Q: What surface does this nanobody cover on its target, a MaoC-like domain-containing protein?

Target: MIEQKVLFREEQIAAYARASGDMNPIHLDAKFAQSVGLPGLIAHGMLQMSMAAIVAAKAAGGAKRLRKLSVRFAGMVEPGDTVTFTADEVAEGKLQIKAVNQHGDVIIGKGAAEFVTGRGA

Starting nanobody: EVQLVESGGGLVQPGGSLRLSCAASGRTSNIFSMAWYRQAPGKGRELVAGIFLFGLIDYADSVKGRFTISRDNAKNTLYLQMNSLRPEDTAVYYCAAEVFELNEEVKEFTKLDEYWGQGTLVTVSS

Predicted starting complex, target first:
Amino acid sequence: MIEQKVLFREEQIAAYARASGDMNPIHLDAKFAQSVGLPGLIAHGMLQMSMAAIVAAKAAGGAKRLRKLSVRFAGMVEPGDTVTFTADEVAEGKLQIKAVNQHGDVIIGKGAAEFVTGRGA
Amino acid sequence: EVQLVESGGGLVQPGGSLRLSCAASGRTSNIFSMAWYRQAPGKGRELVAGIFLFGLIDYADSVKGRFTISRDNAKNTLYLQMNSLRPEDTAVYYCAAEVFELNEEVKEFTKLDEYWGQGTLVTVSS
């Protein structure tokens, strides 16, 4: 099992918005996010997916080995949250990806990755 | 379809430097990974350095600290700066690109295809 803890700061989320070009105000403006039914501003799904890719690559023995990555979000990540991402090999070349915040809330409950096994690298 | 063209190979003395380039053309919008591989005479092809899905960078242990990979997305060009070259770095260097499908509805990336360049020879010798 590979594990990585990530503190999500508002500054990181804003920097990702500029770098990715995803400037949706739900990631930048807490009042706007609340007006559309969110608890406040939230981290991008793709930013979180990039963190899942990091643990998957470590568990696979290298990023070049990754062939598939999928996640299903069960919760939202807000500024100040610390999220623990885990990758656990459940079968040959198959990883289970999970993410849980500092309160035990499930952020990713059904994540998966596939990678090339053996010396096929 | 994607075409990859390597350049920058040549003969260099030990301790010298070279910069390899790999220009991608064609349907480049779905290239999510690009990497340099090499094949020395009588040996299999091995990863040298790559920029993979989500920008994850990986280097072979033998080149860490000496080689630097970078990518210019506007030019669709991958670079490999090779410093402190050694005779054991002698090989044909190949550029590879991996195309992924992103299904945004289910947050899923799946590899579809890979493409390879023709290779560029690097010889490190006195």

A: It covers a largely nonpolar helical face, including target Met46, Met49, Ala53 and Ile54, a patch at Ala63 and Lys64, and a strand running from Arg67 to Phe73. The binder's CDR2 loop lies against the helices, while CDR3 makes backbone hydrogen bonds along the strand. Numbering is sequential along each chain, with no antibody scheme. All structures and binding outcomes here are computed predictions, not measurements.

Q: Does the binder replacement p.Asp58Thr raise, lower or preserve binding?

A: It lowers predicted binding. Asp58, in CDR2, only grazes target Gly62 and Ala63, and the threonine variant has no reliable placement on the target. Such faint contacts do not explain the loss.

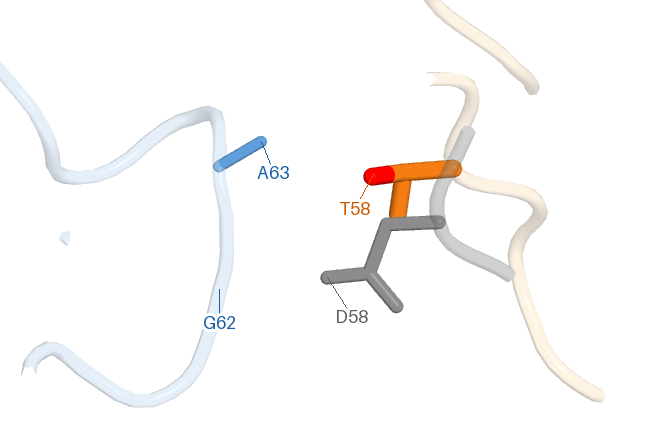
p.Asp58Thr near target Gly62 and Ala63, with the old side chain gray, the new one orange and target residues blue. Each close-up shows one of several predicted models, with close polar atoms joined by dashes; the text follows the consensus of the predictions, so the two can differ.

Q: What consequence does p.Asp58Leu have?

A: Predicted binding becomes much weaker, and the binding geometry is uncertain. Both threonine and leucine remove a carboxylate near target Ala63, so its charge or hydrogen bonding may matter.

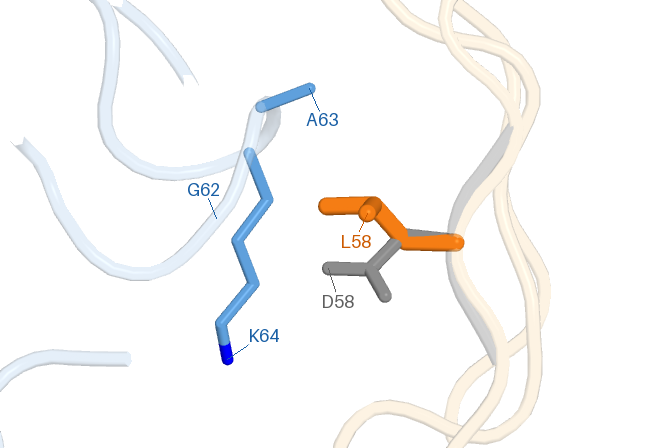
p.Asp58Leu laid onto the earlier pose, with target Gly62, Ala63 and Lys64.

Q: Do p.Leu56Arg and p.Glu108Ser together weaken or strengthen binding?

A: They greatly weaken it in the prediction. Leu56 in CDR2 rests against target Ala53, Ile54 and Ala63, while Glu108 in CDR3 touches target Ser70 and forms a salt bridge with Lys68. The variant cannot be placed reliably, and this trial cannot separate adding charge at a nonpolar patch from removing an ion pair.

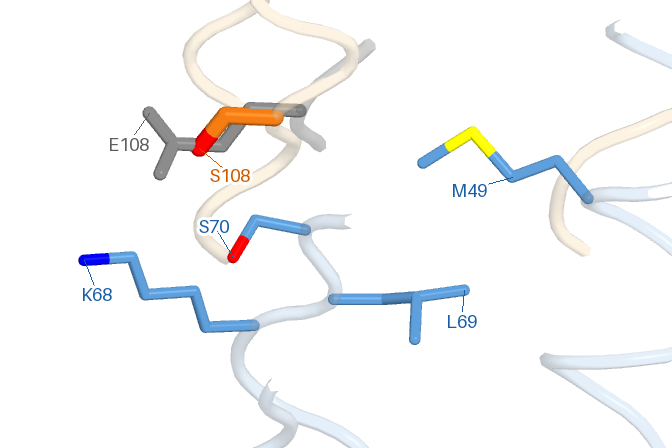
p.Glu108Ser with target Met49, Lys68, Leu69 and Ser70.

Q: Does p.Lys111Pro improve recognition of the target?

A: No, predicted recognition worsens. Lys111 in CDR3 lies against target Arg67 despite their like charges, and their backbones share a hydrogen bond. The new contacts are uncertain, but proline lacks an amide hydrogen and restricts the backbone, which could disturb that pairing.

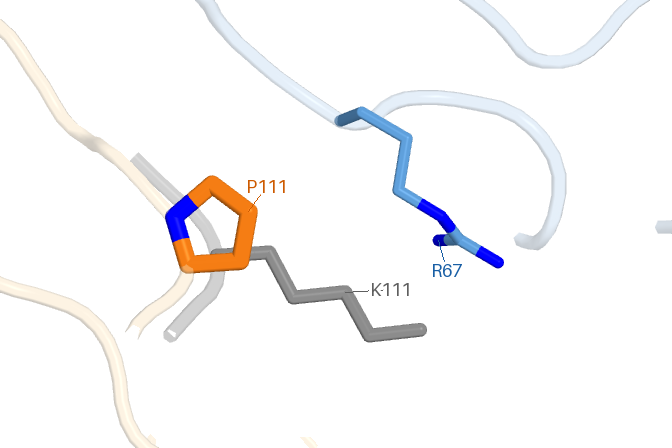
p.Lys111Pro beside target Arg67.

Q: Is binding raised, lowered or preserved by p.Phe52Asp?

A: It is predicted to fall sharply. Phe52 in CDR2 leans on target Ala63 and Lys64, and no dependable arrangement emerges with aspartate. A short carboxylate probably cannot replace the ring's broad nonpolar contact, even near a lysine.

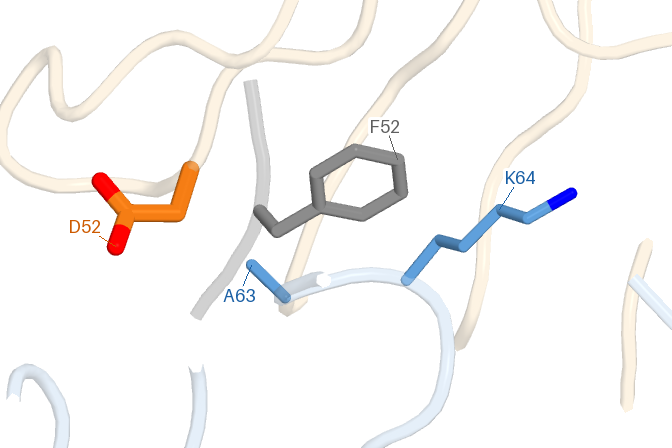
p.Phe52Asp laid onto the earlier pose, with target Ala63 and Lys64.

Q: What happens with p.Phe54Tyr plus p.Thr110Tyr?

A: Modelled binding becomes much weaker. Binder Phe54, in CDR2, nestles among target Met46, Met49, Ser50, Ala53 and Leu69, whereas Thr110 in CDR3 only brushes target Arg67 and Lys68. Burying a hydroxyl or crowding the strand could be costly, but the variant's placement is unresolved and neither replacement is isolated.

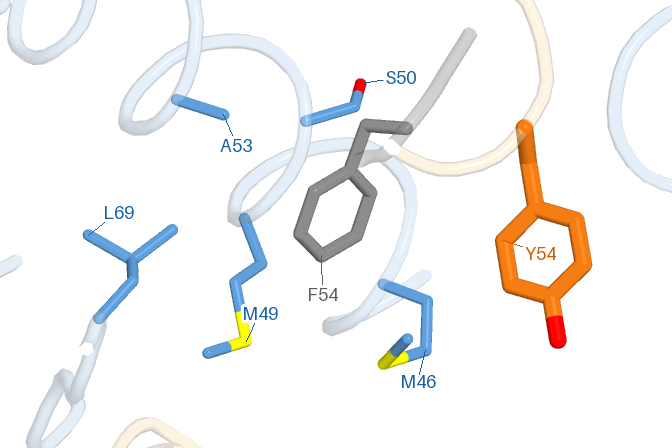
p.Phe54Tyr laid onto the earlier pose, with target Met46, Met49, Ser50, Ala53 and Leu69.

Q: Does p.Lys107Tyr weaken or strengthen binding?

A: It strengthens predicted binding, and this becomes the best design so far. Lys107 in CDR3 touches target Met49 and Val71, with a backbone hydrogen bond to Val71. Tyrosine keeps all this and also reaches target Gly45, Met46 and Phe73. Its ring likely covers this nonpolar surface better than a slender, charged side chain.

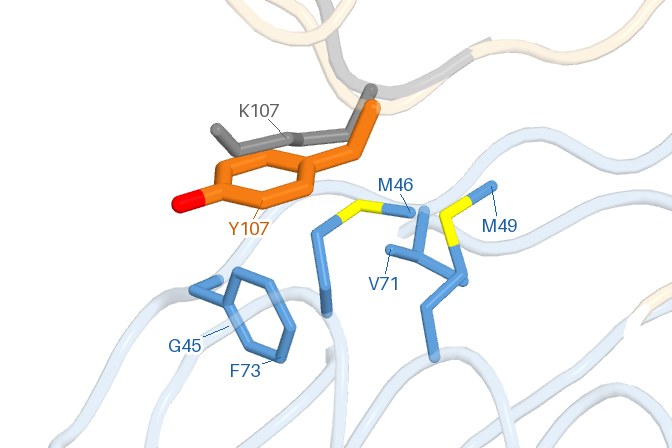
p.Lys107Tyr with target Gly45, Met46, Met49, Val71 and Phe73.

Q: With Tyr107 carried forward, do p.Glu108Asp and p.Phe109Met improve recognition?

A: No, computed recognition is far worse, with no trustworthy bound structure. Binder Glu108 pairs with target Lys68, and neighbouring Phe109 contacts target Met46 and Met49 while hydrogen bonding to the Leu69 backbone. Shortening the acid, losing the ring, or both could be responsible.

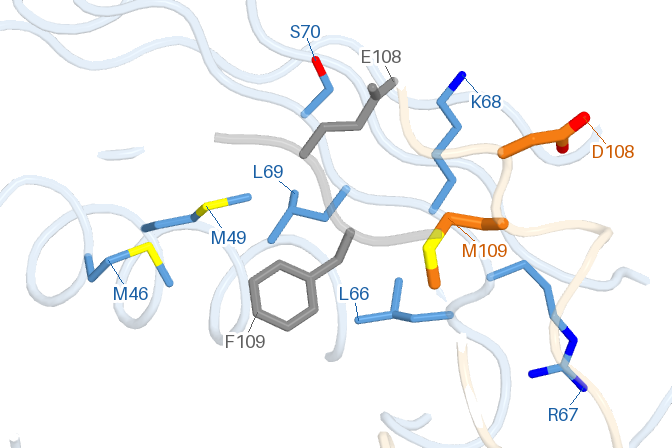
p.Glu108Asp and p.Phe109Met laid onto the earlier pose, with target Met46, Met49 and Leu66 through Ser70.

Q: Does p.Leu56Arg alone raise, lower or preserve binding?

A: It greatly lowers predicted binding. Arginine's contacts cannot be assigned, but leucine's partners, target Ala53, Ile54 and Ala63, have no side chains able to offset a charge. This replacement could therefore account for the earlier paired loss, leaving the effect of p.Glu108Ser unknown.

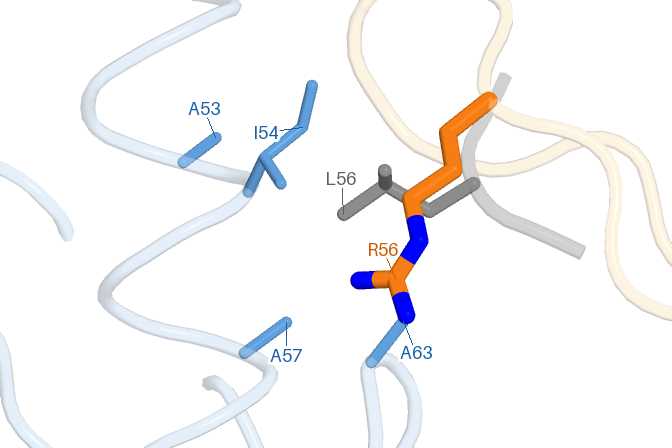
p.Leu56Arg with target Ala53, Ile54, Ala57 and Ala63.

Q: What does p.Phe52Arg do to binding?

A: Binding is expected to weaken. Arginine still lies against target Ala63 and Lys64, as phenylalanine does, so the partners alone give no explanation. It may fit less snugly, and it brings positive charge near a lysine.

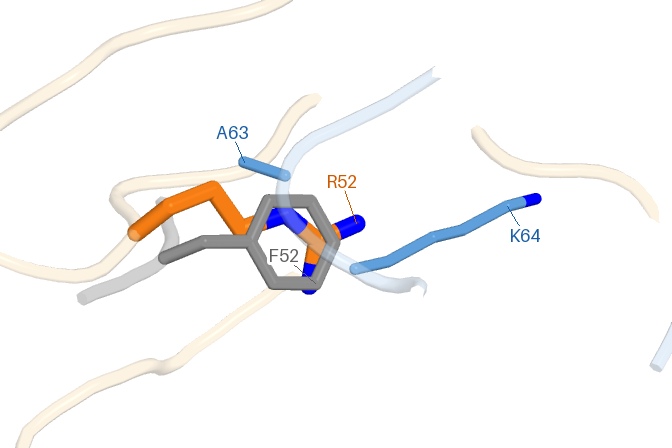
p.Phe52Arg beside target Ala63 and Lys64.

Q: Do p.Tyr107Lys and p.Phe109Lys weaken or strengthen binding?

A: They weaken modelled binding severely, leaving the docking uncertain. The first undoes the favorable tyrosine, which reaches target Gly45, Met46 and Phe73. The second puts a charge where phenylalanine meets target Met46 and Met49. Both plausibly hurt, though the second's share is not isolated.

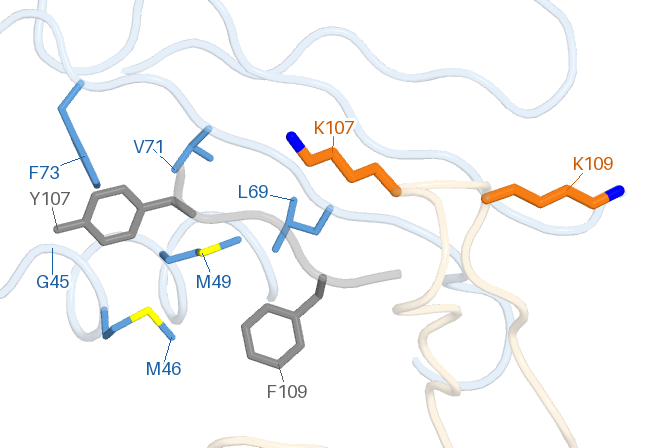
p.Tyr107Lys and p.Phe109Lys laid onto the earlier pose, with target Gly45, Met46, Met49, Leu69, Val71 and Phe73.

Q: Does p.Phe100Trp confer better recognition?

A: Yes, predicted recognition improves greatly, making this the best design so far. Phe100 in CDR3 scarcely reaches target Leu66 and Arg67, whereas the larger tryptophan settles against both, probably filling a gap. Elsewhere, binder Glu104 gains contact with target Met46, and binder Glu108 loses its contact and salt bridge with target Lys68, suggesting that this ion pair is dispensable.

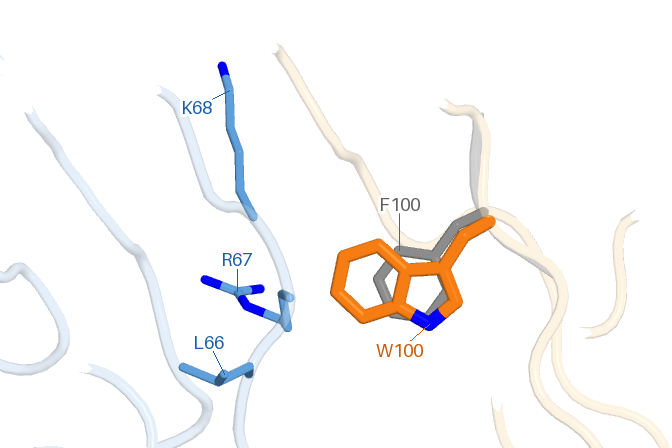
p.Phe100Trp with target Leu66, Arg67 and Lys68.

Q: Keeping Trp100, does p.Phe54Glu raise, lower or preserve binding?

A: It lowers computed binding steeply. Binder Phe54 here contacts target Met46, Met49, Ser50 and Ala53, while glutamate holds no lasting contact, presumably because a carboxylate prefers water to this mostly nonpolar face. Binder Leu102 also takes over from Glu104 against target Met46.

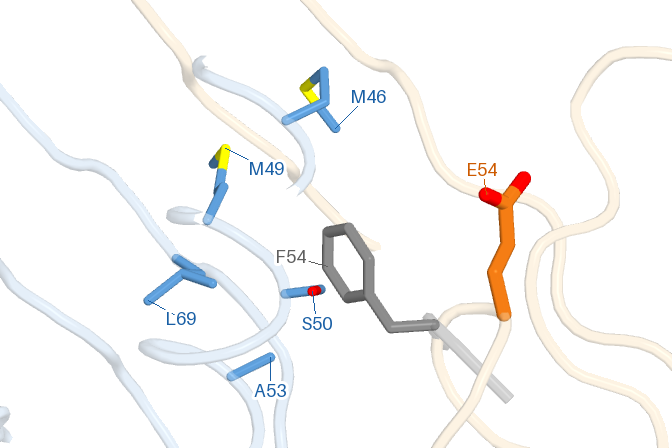
p.Phe54Glu with target Met46, Met49, Ser50, Ala53 and Leu69.

Q: What is the consequence of p.Tyr107Val?

A: Predicted binding becomes much weaker. Valine retains target Met49, Val71 and the backbone hydrogen bond, but misses Gly45, Met46 and Phe73. Binder Phe54 and Glu104 also lose target Met46, although binder Glu108 regains its salt bridge to target Lys68. Position 107 appears to need reach as well as nonpolar character.

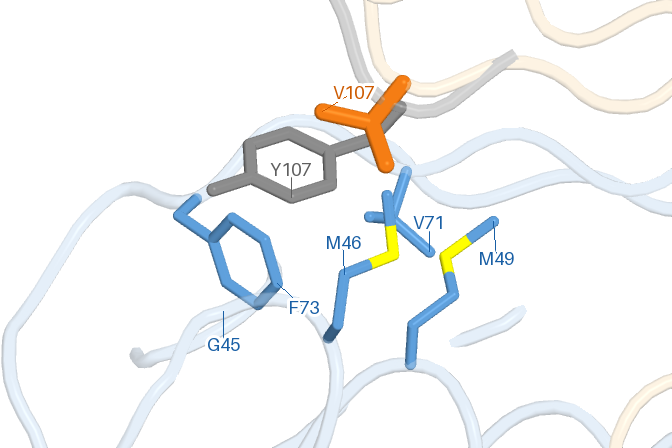
p.Tyr107Val with target Gly45, Met46, Met49, Val71 and Phe73.

Q: Do p.Leu56Ile and p.Phe109Leu weaken or strengthen binding?

A: They strengthen it in the prediction, and both join the best design so far. Ile56 keeps leucine's partners, target Ala53, Ile54 and Ala63. Leu109 keeps target Met49 and the backbone bond to Leu69 but gives up Met46, which binder Leu102 now touches in place of Glu104. The nonpolar side chains may fit together better, though neither replacement can be credited alone.

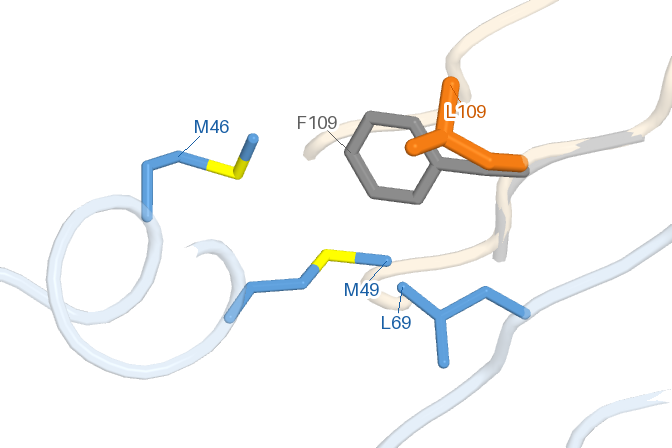
p.Phe109Leu with target Met46, Met49 and Leu69.

Q: Does p.Ile56Phe improve recognition?

A: No, modelled recognition is far worse. Phenylalanine fails to maintain isoleucine's contacts with target Ala53, Ile54 and Ala63, and binder Asp58 loses a hydrogen bond to the target's Ala63 backbone. The ring is probably too bulky for this spot.

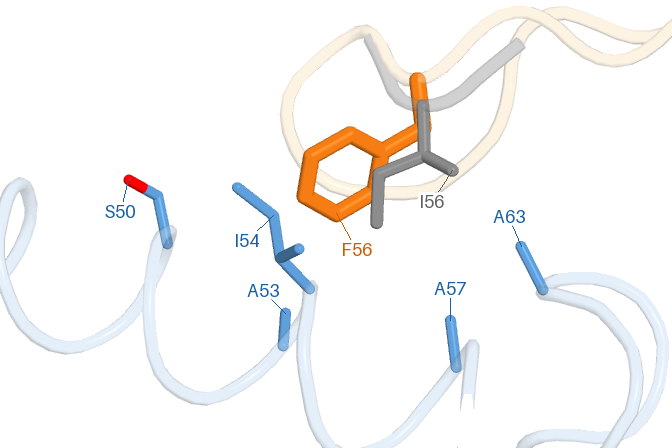
p.Ile56Phe with target Ser50, Ala53, Ile54, Ala57 and Ala63.

Q: Does p.Phe52Met raise, lower or preserve binding?

A: It lowers predicted binding greatly. Methionine touches the same target residues, Ala63 and Lys64, so the contacts leave the drop unexplained. With aspartate and arginine also falling short, a flat, rigid ring may be what suits this position.

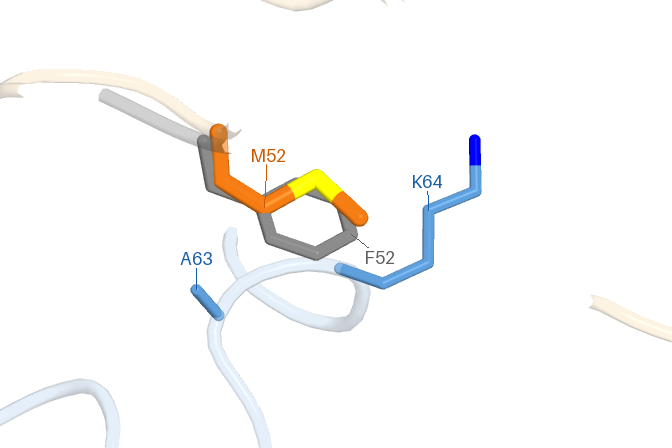
p.Phe52Met beside target Ala63 and Lys64.

Q: Which design ranks best overall?

A: The one carrying p.Leu56Ile, p.Phe100Trp, p.Lys107Tyr and p.Phe109Leu. Its predicted binding is far better than the starting nanobody's, and its interface is modelled with confidence.

Its sequence: EVQLVESGGGLVQPGGSLRLSCAASGRTSNIFSMAWYRQAPGKGRELVAGIFLFGIIDYADSVKGRFTISRDNAKNTLYLQMNSLRPEDTAVYYCAAEVWELNEEVYELTKLDEYWGQGTLVTVSS

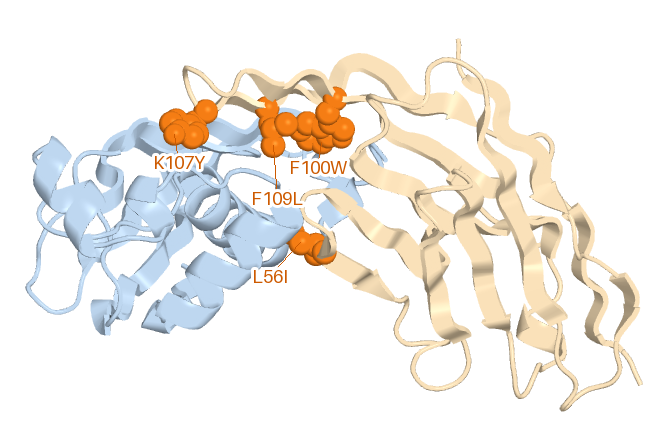
The whole final complex, with the target pale blue, the binder pale orange and side chains that differ from the start as orange spheres.

Q: What does this target want from a binder?

A: The predictions favor nonpolar side chains sized to each site. In CDR2, that means Phe52 against target Ala63 and Lys64, Phe54 on the helical face, and an aliphatic residue such as isoleucine at 56. Asp58 is favored too, perhaps for its hydrogen bond to the target's Ala63 backbone. Framework Tyr37 and Leu47 also meet target Lys64, though no trial varies them.

In CDR3, they favor large aromatics, with Trp100 against target Leu66 and Arg67 and Tyr107 spanning helix and strand. Leucine suits 109, at least alongside Ile56. The backbones of binder 107, 109 and 111 pair with target Val71, Leu69 and Arg67, while the salt bridge to target Lys68 appears optional.

They disfavor charge at binder 52, 54 and 56, methionine at 52, phenylalanine at 56, threonine or leucine at 58, a short side chain like valine at 107, and proline at 111.